Designing a nanobody against an archaeal ribosomal protein

The target is an archaeal ribosomal protein eL8/eL30/eS12/Gadd45 domain-containing protein.

Target sequence: MSKLIAKIVRNAMASNSCRIGSREVLKDINSAKLIICSRSVSRDVVERLRSNGNSSAYIYTIDKNSMELGRLCGKPFRISIISVMDVSKEDLDALIAEAKTEGSKEGGAFINQ

Starting nanobody, numbered sequentially along its chain: QVQLQESGGGLVQAGGSLRLSCAASGTSFNHNLMGWYRQAPGKQREWVAGITFSGSEFYADFVKGRFTISRDNAKNTVFLQMNSLKPEDTAVYYCNRDYNVNGRSSDPWGKGTQVTVSS

Predicted complex (target, then binder):
């Protein structure tokens, strides 16, 4: 898992600039800059995120289940989805570059629709 | 919903250039990352280039400075300028929203635009 994701999440948790859970994430979606999903996130939630026409948030699905994402956030409970309101353009661009480099190497790593 | 239409392909000699266009219609662009992909016969579709809403550009290694991605957000259009074309660039080229930056899902693919590079 990317060290950059861990840094972004840690900083957002420390500054209270995040939302946890599908209801809170969707409620404040227009303020989000990055949305991190576990493998466990429901397809319905993902489709709602995709169809939001006013959101400019980037969506990043990590290869972790909800218990692992909760642990990443320093919480003893499952987190299937978290949104981040405060992340730099530099960190976002670096995350995109890393994801595309990994995807390019893996070829068929994308999940079917 | 967004509808995407690729154009600008054609037949070109090796060393030549083409400019591909991707026009979006329907609702406004709502994701900042757009991508170009290509698929040669018998091969898997592969990512070529990407561009964010703010203009940051990303390229697959095989591009090696030959292609340039750009976008016009006012016209909901993305372009791929392809220079120094090689026969191995022959493929159908597609654009799509990379709404999930690590590729967990994507919108349905369009028809694409054929690029054929003769030696």
């Amino acid at each position: 898992m990317s060290k950059l994701i861990a840094k972004i999440v840690r900083n957002a948790m420390a500054s209270n600039s995040c939302r946890i859970g599908s209801r809170e994430v969707l409620k404040d979606i227009n303020s989000a800059k990055l949305i991190i999903c576990s493998r466990s996130v429901s397809r319905d939630v993902v489709e709602r995120l995709r169809s939001n026409g006013n959101s400019s948030a980037y969506i990043y699905t990590i290869d972790k289940n909800s218990m692992e994402l909760g642990r990443l956030c320093g919480k003893p409970f499952r987190i299937s989805i978290i949104s981040v309101m405060d992340v730099s353009k530099e960190d976002l661009d670096a995350l995109i570059a890393e994801a595309k480099t990994e995807g390019s190497k893996e070829g068929g790593a994308f999940i079917n629709q | 919903q967004v509808q995407l239409q690729e154009s600008g392909g054609g037949l070109v000699q090796a060393g030549g250039s083409l400019r591909l266009s991707c026009a979006a219609s329907g609702t406004s662009f709502n994701h900042n990352l757009m991508g170009w992909y290509r698929q040669a016969p018998g091969k898997q579709r592969e990512w070529v280039a990407g561009i964010t809403f703010s203009g940051s550009e990303f390229y697959a290694d095989f591009v090696k400075g030959r292609f340039t991605i750009s976008r016009d957000n006012a016209k909901n259009t993305v372009f791929l300028q392809m220079n120094s074309l090689k026969p191995e660039d022959t493929a159908v080229y597609y654009c799509n929203r990379d709404y999930n930056v690590n590729g967990r899902s994507s919108d349905p693919w369009g028809k694409g635009t054929q690029v054929t590079v003769s030696s």

Every structure here, and every verdict on binding, is computed rather than measured.

1. Problem: Binder D98 and D107, both in CDR3, form salt bridges with target K100 and R50, respectively. Is D98Y+D107N an improvement over the starting design? Solution: No, it is predicted to be a large step backward, and the mutant cannot be placed reliably on the target. Removing both charge pairs is a plausible cause, though their shares cannot be separated. The start remains the running best.

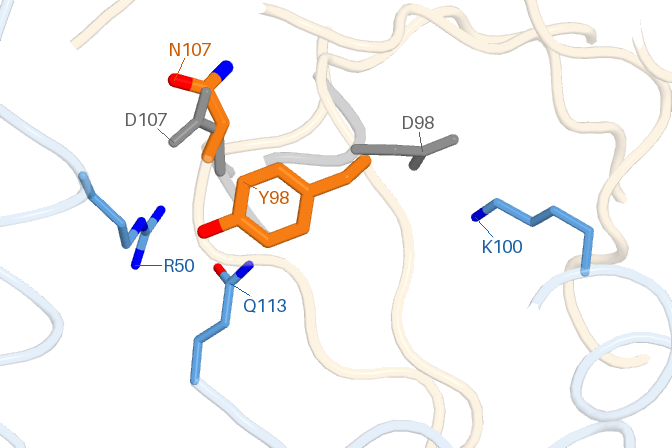
D98Y+D107N is laid onto the earlier pose, with old side chains gray, new ones orange, and target R50, K100 and Q113 blue. Each close-up shows one of several predicted models, with close polar atoms joined by dashes; only those that persist from model to model count as bonds in the text.

2. Problem: Binder H31 in CDR1 grazes target S55, while V101 in CDR3 rests against target Y58, Y60 and I96 and pairs backbones with I59. How does H31R+V101L compare with the running best? Solution: It probably outperforms it, and both mutations carry forward. R31 meets target S56 and L101 keeps valine's contacts, although binder N32 loses its own. Leucine may fill the hydrophobic patch better, but either mutation could be responsible.

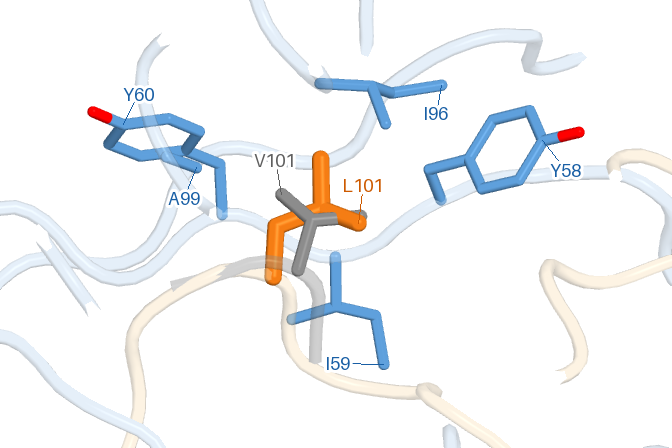
V101L is shown with target Y58, I59, Y60 and I96.

3. Problem: In the binder's CDR3, G103 brushes target F110 and I111, and R104 brushes target Q113. Does G103Q+R104P make the binder less sticky? Solution: No, it is predicted to be stickier and becomes the running best. The binder repositions, with Q103 against target T61, which loses a hydrogen bond to binder N100. P104 finds no lasting partner. Glutamine may add useful surface while proline stiffens the loop.

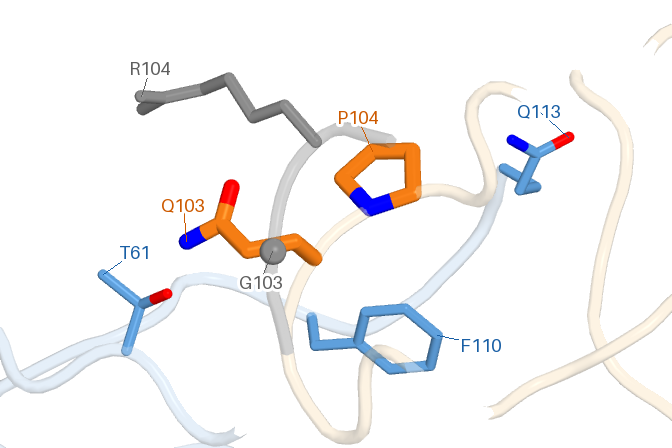
G103Q+R104P appears with target T61, F110 and Q113, the old binder laid onto the new pose.

4. Problem: Binder Q103 now lies against target T61, and D107 still pairs with target R50. Does Q103F+D107W make a better or a worse binder? Solution: A far worse one, by prediction, with no trustworthy placement. Two bulky aromatics may be hard to fit, and tryptophan cannot preserve the salt bridge.

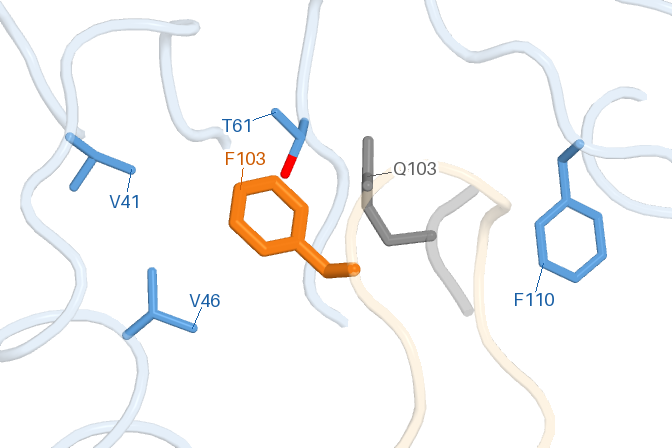
Q103F is laid onto the earlier pose near target V41, V46, T61 and F110.

5. Problem: Binder L101 sits among target Y58, Y60, L95 and I96, its backbone bonded to that of I59. If we introduce L101I, should we expect improvement? Solution: No, expect no meaningful change, so leucine stays. Isoleucine keeps the same contacts, suggesting that this patch accepts either branching pattern in an aliphatic side chain of this size.

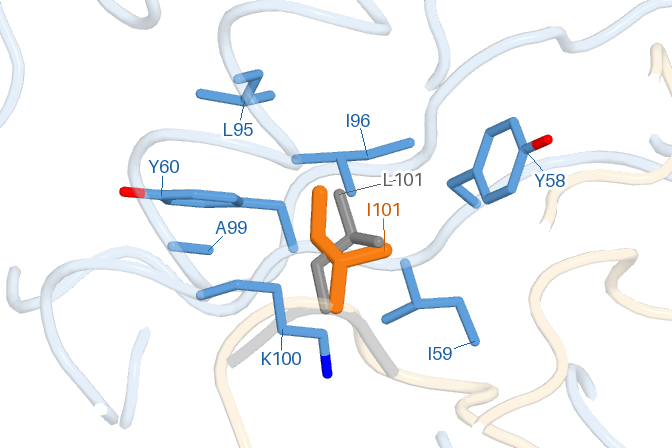
L101I is shown among target Y58, I59, Y60, L95 and I96.

6. Problem: Binder S56, in CDR2, hydrogen-bonds to K89 and D93 on a target helix. Is S56V an improvement over the running best? Solution: No, it is a predicted step backward. Valine hardly reaches either residue. It has no hydroxyl to offer these charged partners, which likely explains the decline.

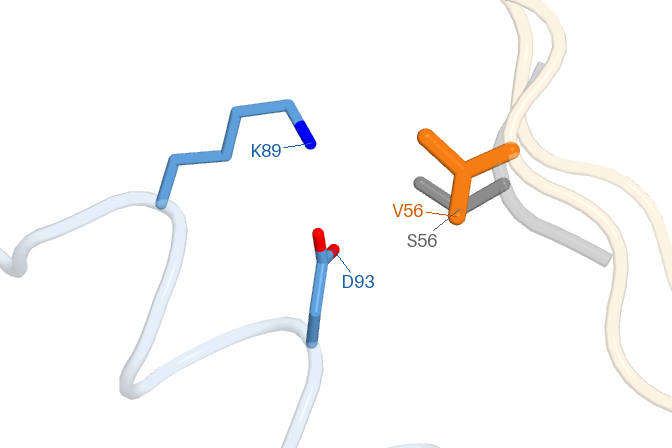
S56V is shown beside target K89 and D93.

7. Problem: Binder S56 bonds to target K89 and D93, and D107 pairs with target R50. How does S56L+D107R compare with the running best? Solution: It probably underperforms by a wide margin. Leucine leans on target D93 without the hydrogen bonds, and binder F58 loses contact with that aspartate. R107 only skims target E47 and R50. Losing polar links in two loops at once may account for the drop.

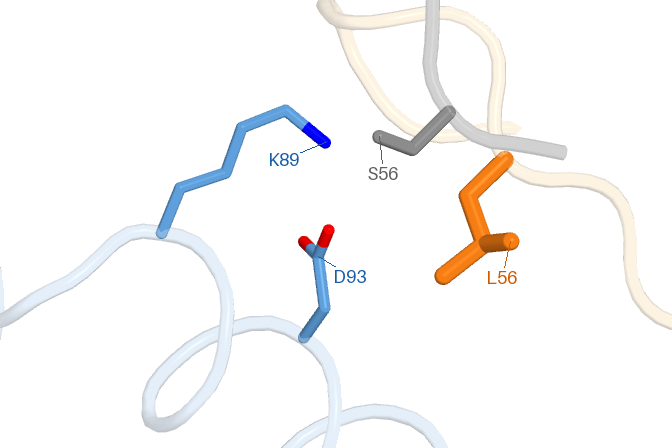
S56L is shown beside target K89 and D93.

8. Problem: Binder Y99 in CDR3 lies against target R50, L101 occupies the hydrophobic patch, and both pair backbones with target I59. Does Y99G+L101I make the binder less sticky? Solution: Yes, it is predicted to be less sticky. I101 keeps leucine's contacts, but G99 scarcely meets either former partner. Since L101I alone is neutral, glycine is the likely cause, perhaps by removing the ring and loosening the backbone pairing.

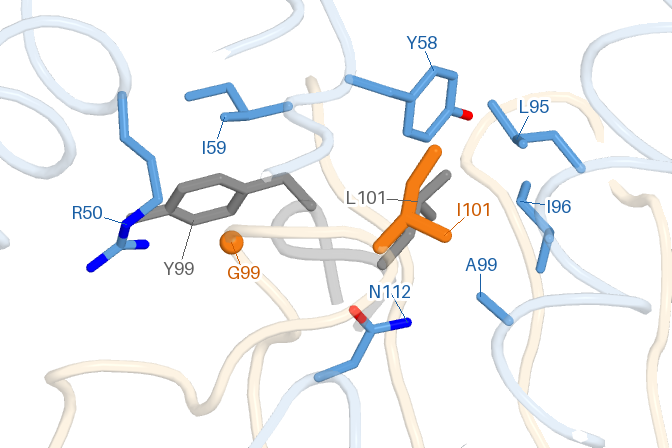
Y99G+L101I is shown with target R50, Y58, I59, L95 and I96.

9. Problem: Binder F58, in CDR2, covers target helix residues D93, I96 and A97, while D107 pairs with target R50. Does F58V+D107Q make a better or a worse binder? Solution: A worse one, as modelled. The binder moves, V58 retains only target A97, and Q107 has no stable partner. A new contact between binder P104 and target F110 apparently cannot make up for the missing ring and charge.

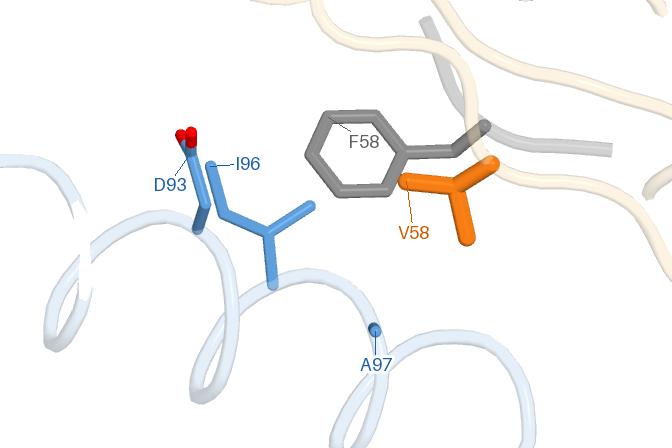
F58V is shown against target D93, I96 and A97.

10. Problem: The ring of binder F58 spans target D93, I96 and A97. If we introduce F58Y, should we expect improvement? Solution: No, expect a decline. The binder settles differently, with the new tyrosine against target Y58, D93 and I96, and binder S56 loses its hydrogen bonds to target K89 and D93. Accommodating the extra hydroxyl seems to cost more than new contacts elsewhere return.

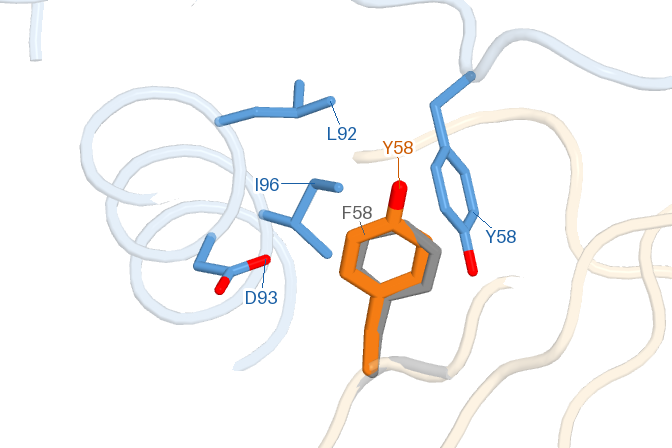
F58Y appears with target Y58, D93 and I96, the old binder laid onto the new pose.

11. Problem: Binder Q103 rests on T61 in a target strand. Is Q103I an improvement over the running best? Solution: No, the prediction is a step backward. Isoleucine makes only glancing contact with that threonine. The longer, flexible, polar glutamine may suit this spot better than a branched hydrocarbon.

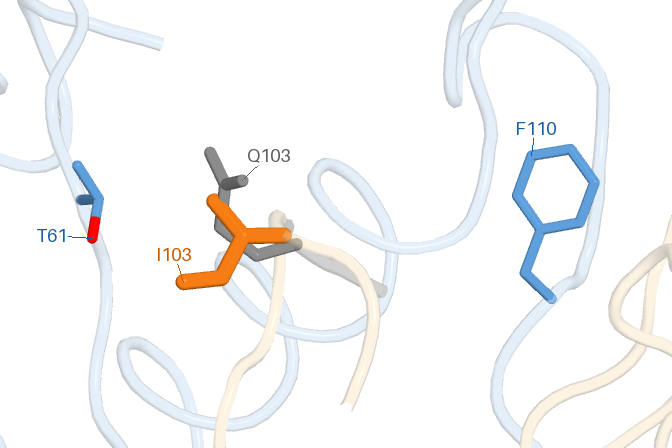
Q103I is shown with target T61 and F110.

12. Problem: In the running best, binder R31 hydrogen-bonds to the backbone of target N54, and S106 in CDR3 bonds to target R50. How does R31I+S106D affect this binder? Solution: It probably underperforms badly, and no dependable complex emerges. Isoleucine's side chain cannot donate a hydrogen bond, and aspartate may be repelled by nearby target E47, but neither effect is isolated.

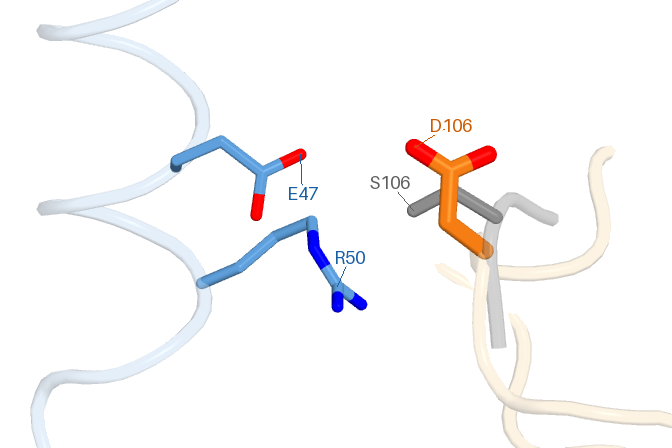
S106D is laid onto the earlier pose near target E47 and R50.

13. Problem: Binder L33, in CDR1, touches target Y58 and I96. Does L33P make the binder less sticky? Solution: No, it is predicted to be stickier and becomes the running best. In an adjusted pose, proline lies against target S56 and Y58. Binder R31 and N32 gain hydrogen bonds to the target backbone, and binder T52 meets target Y58. The compact, rigid proline may shape CDR1 for a closer fit.

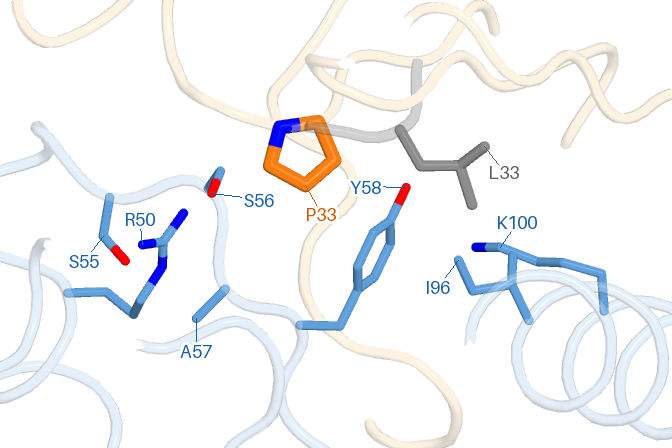
L33P is shown with target S56, A57, Y58 and I96.

14. Problem: Binder S28 in CDR1 grazes target G53 and N54, and S106 now hydrogen-bonds to target E47. Does S28I+S106T make a better or a worse binder? Solution: A better one, by prediction, and both mutations carry forward. I28 has no persistent contact, whereas T106 nestles against target E47, bonding through side chain and backbone. As the binder reorients, its Y99 and N100 also engage E47 and its N30 bonds to target N54, while R31 and N32 give up their recent bonds. Threonine's hydroxyl and added methyl plausibly suit this helix, though I28 may contribute indirectly.

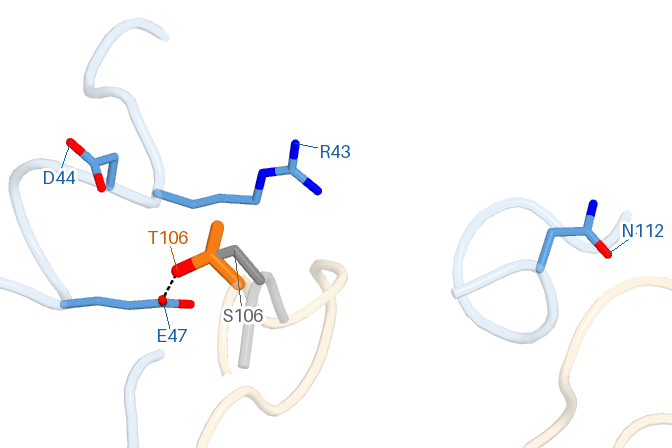
S106T is shown with target R43, D44, E47 and N112.

15. Problem: Binder D98 still forms its salt bridge with target K100. If we introduce D98W, should we expect improvement? Solution: No, expect a steep decline, with no credible binding arrangement. This single mutation suggests that a small acidic residue matters here, although lost charge and added bulk could both contribute.

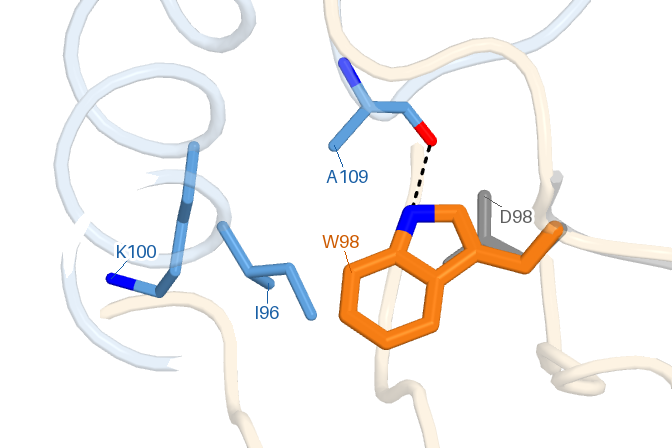
D98W is laid onto the earlier pose near target I96, K100 and A109.

16. Problem: Binder P33 rests against target Y58. Is P33Q an improvement over the running best? Solution: No, it is a large predicted step backward. Glutamine keeps that contact and bonds to the backbone of target S56 and A57. However, the binder moves, its N30 releases target N54, and its Y99 and N100 release target E47. The local gains apparently come at the expense of the wider fit.

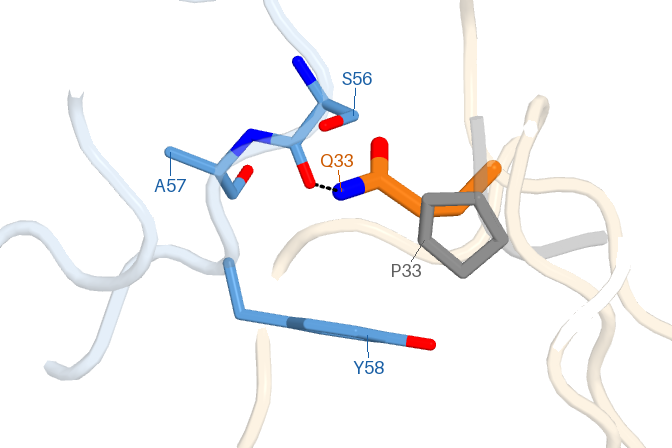
P33Q is shown beside target S56, A57 and Y58.

17. Problem: Binder S56 bonds to target K89 and D93, while L101 contacts target Y58, I59, Y60, L95 and I96. How does S56H+L101F compare with the running best? Solution: It probably falls far short, and its position is too uncertain to read contacts from. Either ring might crowd a site that suits a smaller side chain.

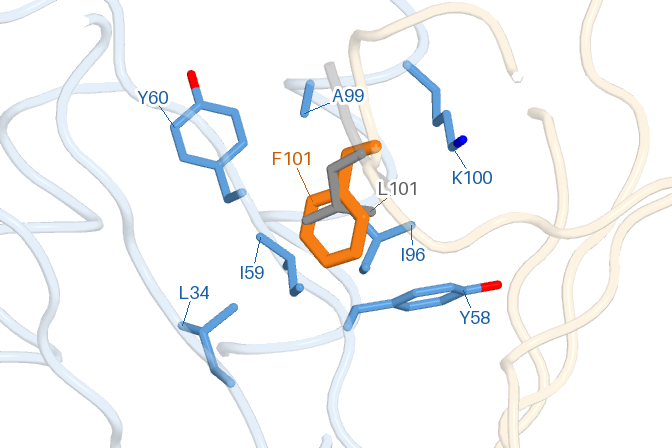
L101F is laid onto the earlier pose among target Y58, I59, Y60 and I96.

18. Problem: Binder S56 bonds to target K89 and D93, and N100 in CDR3 bonds to target E47. Does S56T+N100E make the binder less sticky? Solution: No, it is predicted to be about equally sticky, so the running best stands. T56 keeps the bond to target K89 and touches D93, while E100 forms a salt bridge with target R43. The binder shifts, losing some contact with target E47 and L95, so gains and losses may cancel.

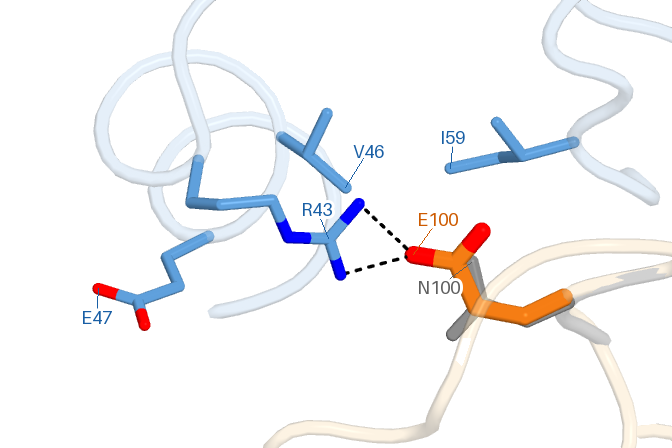
N100E is shown with target R43, V46, E47 and I59.

19. Problem: Binder R31 now only brushes target S56, while Y99 lies against target E47, R50 and I59, pairing backbones with I59. Does R31K+Y99R make a better or a worse binder? Solution: A worse one, as modelled. K31 stays peripheral. R99 keeps the backbone pairing and adds hydrogen bonds to target L49, R50, N52 and S55, while binder N30 and N32 lose theirs. The contacts do not clearly explain the decline.

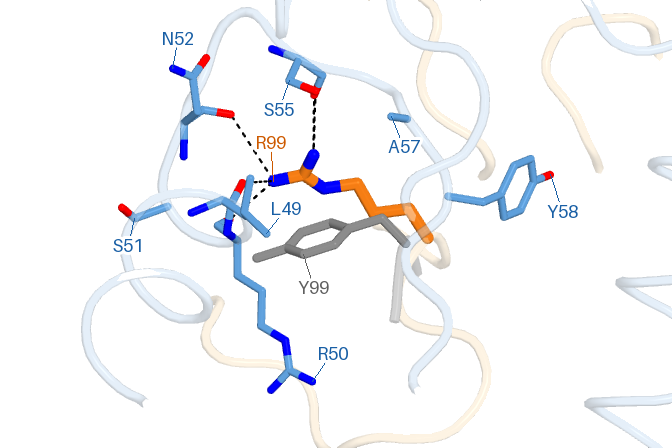
Y99R is shown among target L49, R50, N52, S55 and Y58.

The best design overall is mutant 14, which carries S28I+H31R+L33P+V101L+G103Q+R104P+S106T and is predicted to bind far better than the start.

Final sequence: QVQLQESGGGLVQAGGSLRLSCAASGTIFNRNPMGWYRQAPGKQREWVAGITFSGSEFYADFVKGRFTISRDNAKNTVFLQMNSLKPEDTAVYYCNRDYNLNQPSTDPWGKGTQVTVSS

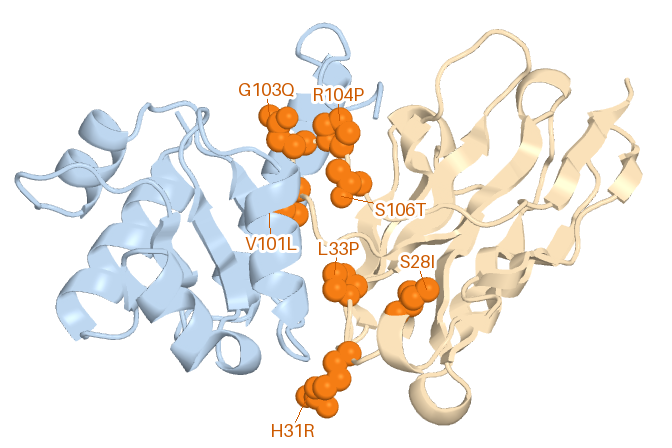
The final complex shows the target in pale blue and the binder in pale orange, with side chains that differ from the start as orange spheres.

What, then, does this target want from a binder? The predictions favor a CDR3 that pairs its backbone with target I59, with tyrosine at binder position 99 and leucine or isoleucine at 101 to fill the patch formed by target Y58, Y60, L95 and I96. Alongside, binder N102 and Q103 hold target T61. Along the target helix from K89 to K100, they favor a small hydroxyl residue at binder position 56, phenylalanine at 58, and aspartate at 98 facing target K100. Proline at binder position 33 suits target Y58. Binder P104 and T106 end up against target R43 and E47, respectively, though each arrives with another mutation.

The predictions disfavor hydrophobic replacements at binder positions 56 and 103, aromatics at 98, tyrosine at 58, glutamine at 33 and glycine at 99. Every mutant that replaces binder D107 also declines, but none changes it alone, and in the final complex it sits near the like-charged target E47, so its role is less certain. Extra hydrogen bonds bring no predicted gain by themselves, so judge each mutation by what happens across the whole interface.